# A minibinder against a Gamasina protein-serine/threonine phosphatase

The binder covered a varied surface on this protein-serine/threonine phosphatase from Gamasina: an exposed strand bearing aromatic side chains, neighbouring loops presenting tryptophan and leucines, and scattered charges of both signs. The starting design, 77 residues long, met it mainly with two helices and a short strand.

Target sequence: MHSKKQGNVLLERRNSAGGFSGILNPEPRTQERCRGFVYDFKPDLQMASITPGLYLSSQDVASNLELLRSRNIRHIINVAWGIPNYFPQHFRYLKLRLLDLPEQNVRLVFEECFDFIDEAMSTGGSTLVHCNAGVSRSSTICIAYLMNRQRMRLVPALNQVRMERPIIRPNDGFMQQLKEYEKEIHPLTT

Starting binder: MTPNERLAELAEEAERALRDGASVEEFMAILERLNEYLRDNRARVELAVLERAAMAIQELANRIYELSGRKIRFEPY

Every structure and binding effect here came from computation, so each is a presumably sensible estimate rather than a measurement. Each round mutated the best binder so far, the incumbent.

## Round 1: Q58I

On this prediction, Q58I would weaken binding. The binder's Gln58 had hydrogen-bonded to target Arg137 and the Trp81 backbone. Isoleucine lay against target Trp81 and Leu11 in a shifted pose, but could make neither bond, which probably explained the loss.

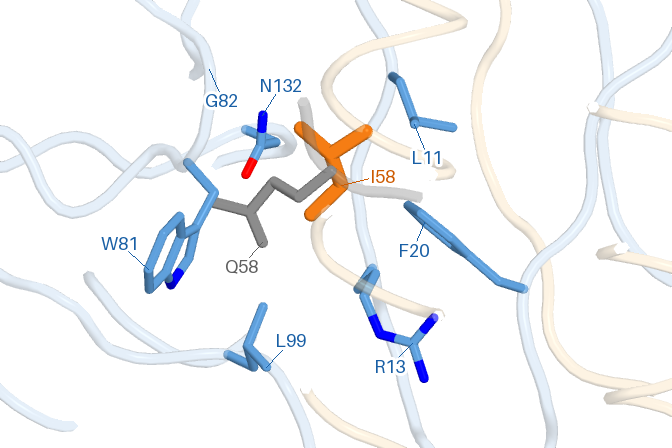
Q58I near target Leu11, Trp81 and Gly82, with the old side chain gray, the new one orange and target residues blue. Throughout, dashed lines are the polar contacts of just the one model drawn; a bond that most other predictions lack is treated as absent in the text.

## Round 2: Y65H

With Y65H on the binder, predicted affinity fell below the incumbent's. Tyr65 had rested against target Gln59 and hydrogen-bonded to Asp60. Histidine bonded to both as the pose shifted, suggesting that polar contacts could not replace the larger ring's packing.

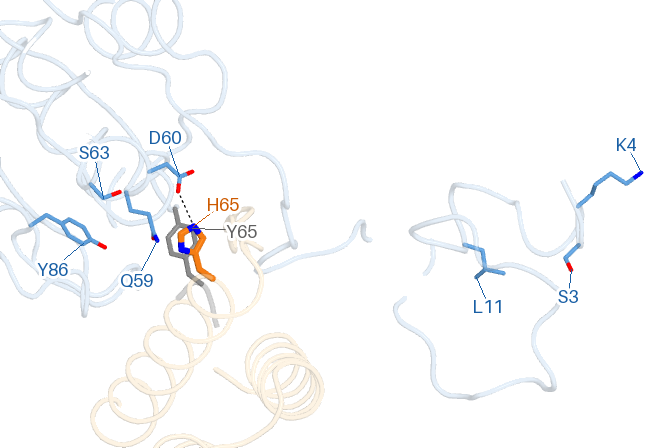
Y65H beside target Gln59, Asp60 and Ser63.

## Round 3: A54E, Y65Q, R70V

After A54E, Y65Q and R70V, the binder was expected to bind far more loosely. The pose moved, and position 54 kept target Leu99 but lost Leu101. Binder Gln65 found no steady partner, while position 70 traded target Phe41 for Tyr39. Lost packing plausibly contributed, though no mutation could be singled out.

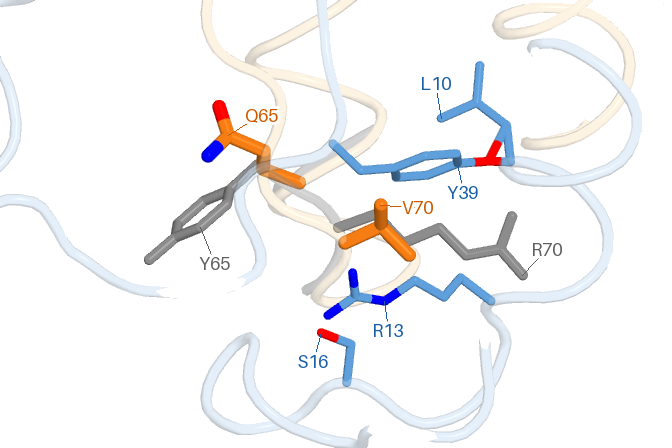
R70V and Y65Q with target Leu10, Arg13, Ser16 and Tyr39, the old binder overlaid on the new pose.

## Round 4: Q58E

For Q58E, the computed verdict was a large improvement, making this the incumbent. In a shifted pose, Glu58 hydrogen-bonded to the backbone of target Gly82 as well as Trp81, and the hydrogen bond to target Arg137 became a salt bridge. A carboxylate probably suited this site because it can accept backbone hydrogen bonds while balancing arginine's charge.

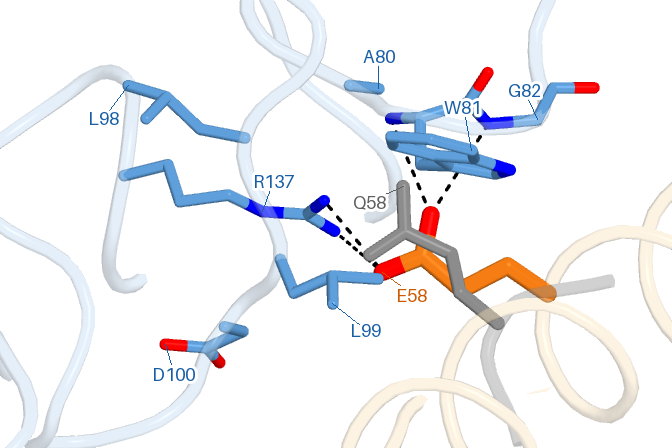
Q58E among target Trp81, Gly82, Leu99 and Arg137.

## Round 5: L50K, M55K, K71R

Together, L50K, M55K and K71R were predicted to strengthen binding, and all were carried forward. Position 50 exchanged packing against target Leu101 for a salt bridge to Glu103. Binder Lys55, like methionine, lay along target Trp81 and Leu99, and Arg71 preserved the salt bridges to target Asp40 and Asp60. The binder's second helix also gained hydrogen bonds, leaving the source of the benefit uncertain.

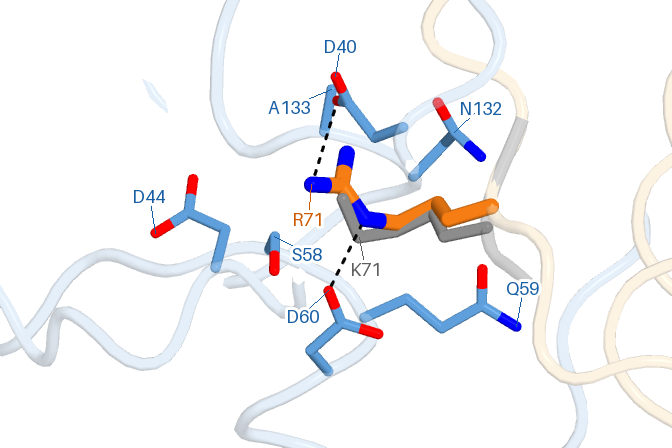
K71R with target Asp40, Gln59 and Asp60.

## Round 6: F74D

The F74D variant had lower modelled affinity than the incumbent. Phe74 had packed against target Phe37, whereas aspartate gave up that contact and sat near target Asp100. Lost aromatic packing and charge repulsion probably both mattered.

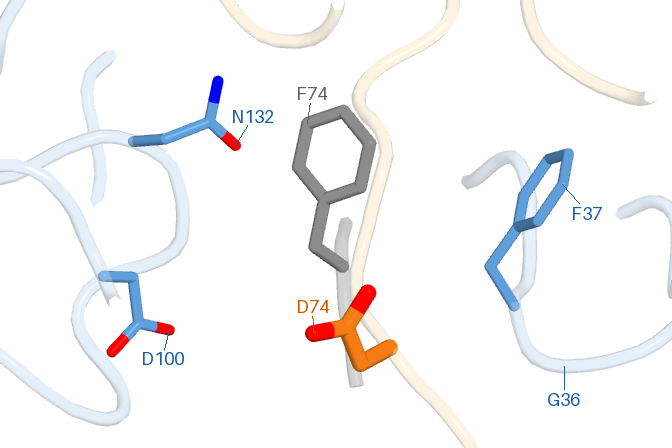
F74D near target Phe37 and Asp100.

## Round 7: N35E, K55N, Y77A

After N35E, K55N and Y77A, predicted binding was much looser. Binder Tyr77 had packed against target Leu101 and Pro102 and made a backbone hydrogen bond with Asp172; alanine held nothing steadily. Position 35 swapped its bond to the target's Arg35 backbone for contact with Phe37, and position 55 left target Trp81 and Leu99 to bond with Arg97. An unanchored binder tail was one plausible cause among several.

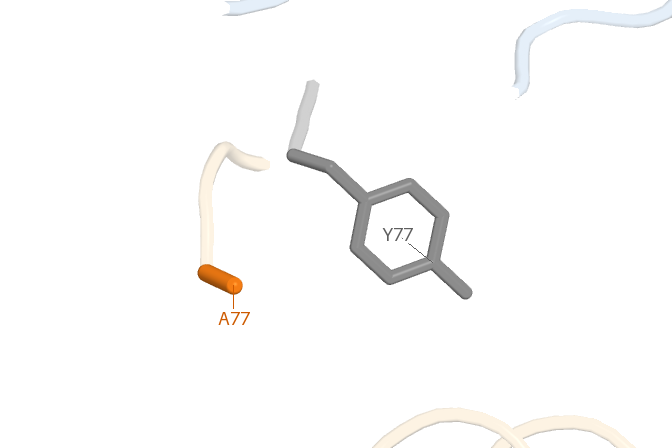
Y77A, with the old binder overlaid on the new pose and no target residue near enough to draw.

## Round 8: D40Y, Y65L, P76E

The computed call on D40Y, Y65L and P76E was weaker binding. Binder position 40 lost its salt bridge to target Arg35. Leu65, lacking a hydroxyl, dropped the bonds to target Asp60 and Ser63 and only grazed Gln59. Binder Pro76 had nestled against target Val135, Ser136, Arg169 and Asn171, of which glutamate retained just Val135. Any of these losses could have contributed.

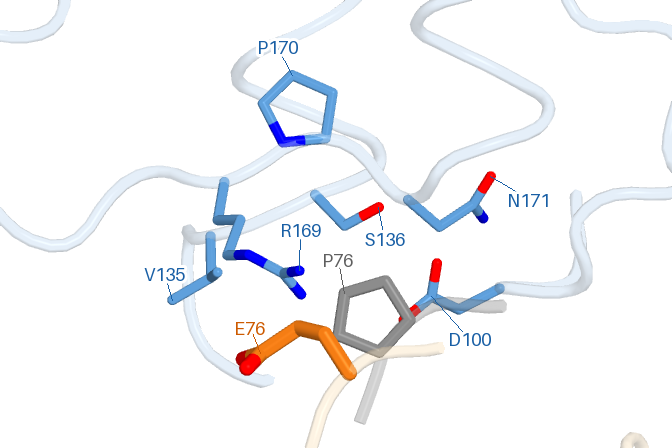
P76E with target Val135, Ser136, Arg169 and Asn171.

## Round 9: E36F, A54Q, E59D

On this prediction, E36F, A54Q and E59D would make little difference, so the incumbent stayed. Position 36 still touched target Arg35, and position 54 still met target Leu99 and Leu101. Binder Asp59 added a hydrogen bond to target Trp81, without evident net benefit.

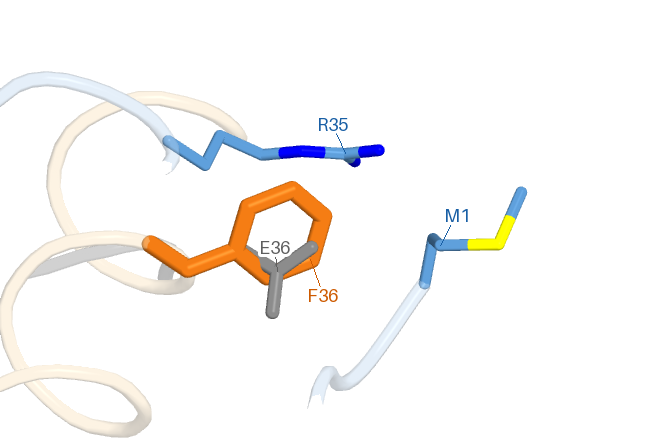
E36F beside target Met1 and Arg35.

## Round 10: L31I, E58R, E66D

With L31I, E58R and E66D, predicted affinity dropped sharply. The binder could not be placed reliably, so its new contacts were unknown. Previously, its Leu31 had touched target Phe37, and its Glu66 had lacked a steady partner. E58R was the natural suspect, since it put a positive charge where glutamate had paired with target Arg137, but it was not tested alone.

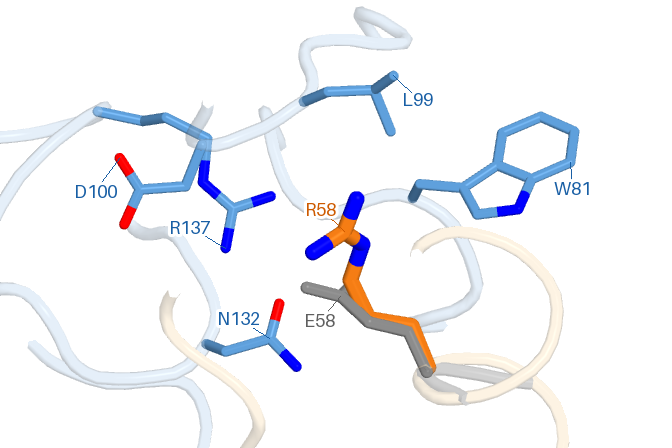
E58R with target Trp81, Asp100 and Arg137, the old binder overlaid on the new pose.

## Round 11: D40S, K50E, F74Y

After D40S, K50E and F74Y, the modelled binder held far less tightly. Its Ser40 lost the salt bridge to target Arg35, while its Glu50 touched target Leu101 but brought a like charge near Glu103. Binder Tyr74 preserved contact with target Phe37. The charge changes offered the readiest explanation, although the added hydroxyl could not be cleared.

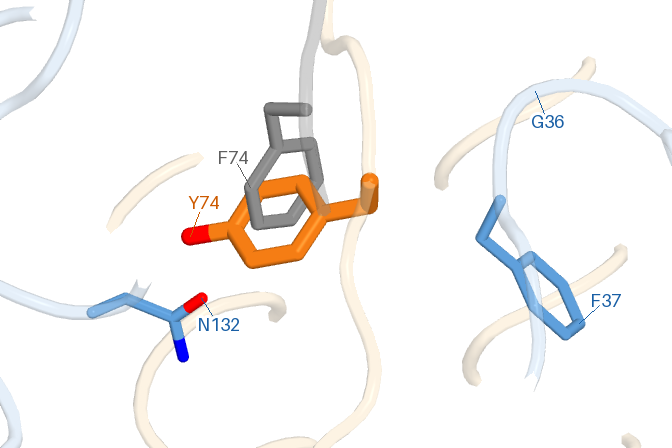
F74Y near target Gly36, Phe37 and Asn132.

## Round 12: K50V, I72V, E75A

For K50V, I72V and E75A, the prediction was weakened binding. The pose shifted, and position 50 traded its salt bridge with target Glu103 for packing against Leu101. Binder Val72 still met target Phe37 and Tyr39 but lost a backbone hydrogen bond to Asn132. Binder Ala75 kept its backbone pairing with target Gly36 but no longer packed there.

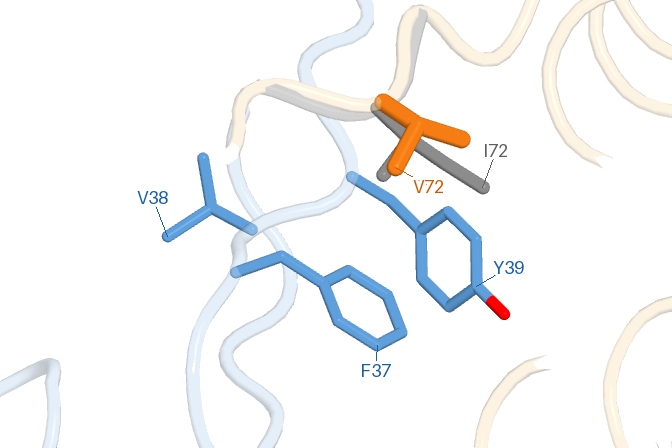
I72V with target Phe37, Val38 and Tyr39, the old binder overlaid on the new pose.

## Round 13: E75A

Alone, E75A was predicted to weaken binding. Alanine retained both backbone pairing and packing with target Gly36, so local contacts did not explain the result. The effect may have been indirect, since binder Arg71 lost its salt bridge to target Asp40, and binder Arg73 its hydrogen bond to target Gln31.

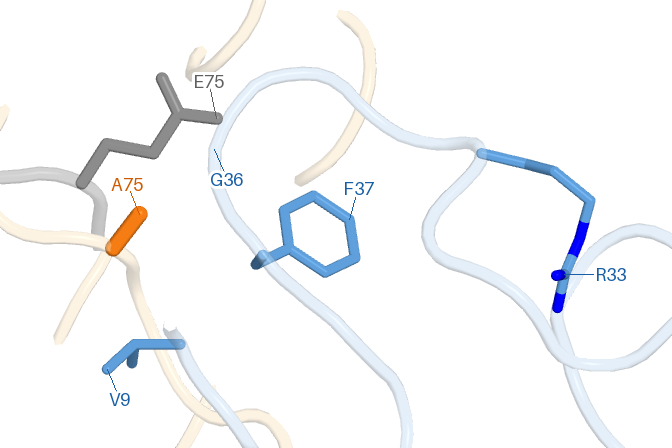
E75A near target Arg33, Gly36 and Phe37.

## Round 14: M28Q, L34A, K50I

With M28Q, L34A and K50I, computed affinity roughly matched that of the incumbent, which was retained. Position 28 kept its packing against target Tyr39 and added a hydrogen bond, while position 34 remained without a steady contact. Binder Ile50 gave up target Glu103 for Leu101, suggesting that the salt bridge was dispensable or its loss was offset.

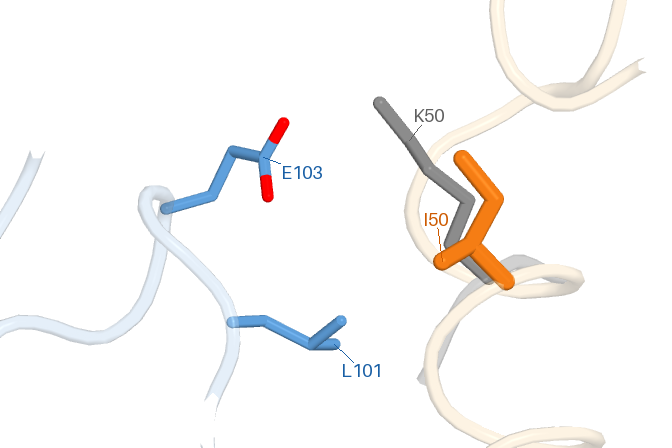
K50I beside target Leu101 and Glu103.

## Round 15: S68A

After S68A, the binder was expected to bind much as before, and the mutation was not kept. Neither serine nor alanine steadily touched the target, consistent with a position outside the interface.

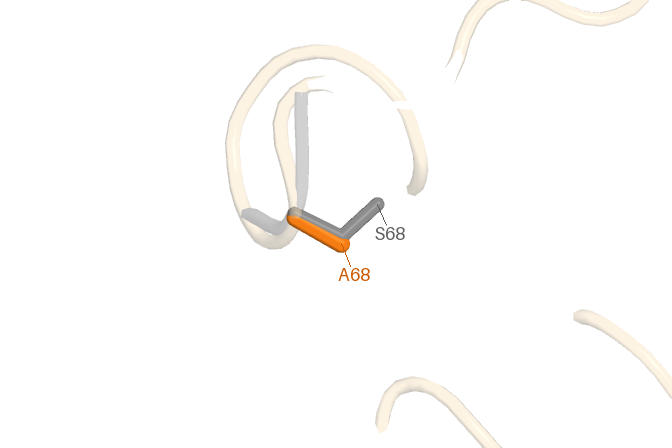
S68A, with no target residue near enough to draw.

## The final design

The best design emerged in round 5, carried L50K, M55K, Q58E and K71R, and was predicted to bind far better than the start, with a confidently modelled interface.

Final binder: MTPNERLAELAEEAERALRDGASVEEFMAILERLNEYLRDNRARVELAVKERAAKAIEELANRIYELSGRRIRFEPY

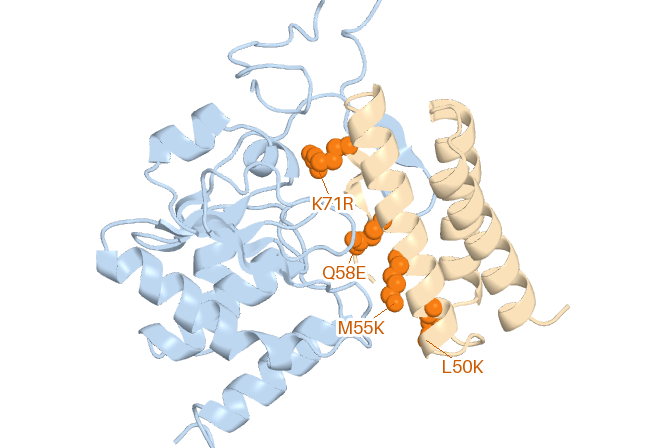
The final complex, with the target pale blue, the binder pale orange and side chains that differ from the start as orange spheres.

## What this target wants

Most clearly, the predictions favored glutamate at binder position 58, joining target Arg137 to the Trp81 and Gly82 backbone. Single mutations also supported binder Tyr65 against target Gln59 and Asp60, binder Phe74 against target Phe37 and, for less obvious reasons, binder Glu75.

Grouped mutations gave softer support to the binder's Pro76 and Tyr77 as tail anchors, and to its Asp40 opposite target Arg35. The favored design also paired its backbone with target Gly36, Val38 and Asp40, and offered a basic side chain at position 71 to target Asp40 and Asp60. Binder position 50 appeared to accept lysine or isoleucine.

The predictions argued against losing the polar bonds at binder position 58 or shrinking its interface aromatics. They also disfavored designs that risked pairing like charges, with arginine at 58 or an acid at 50 or 74.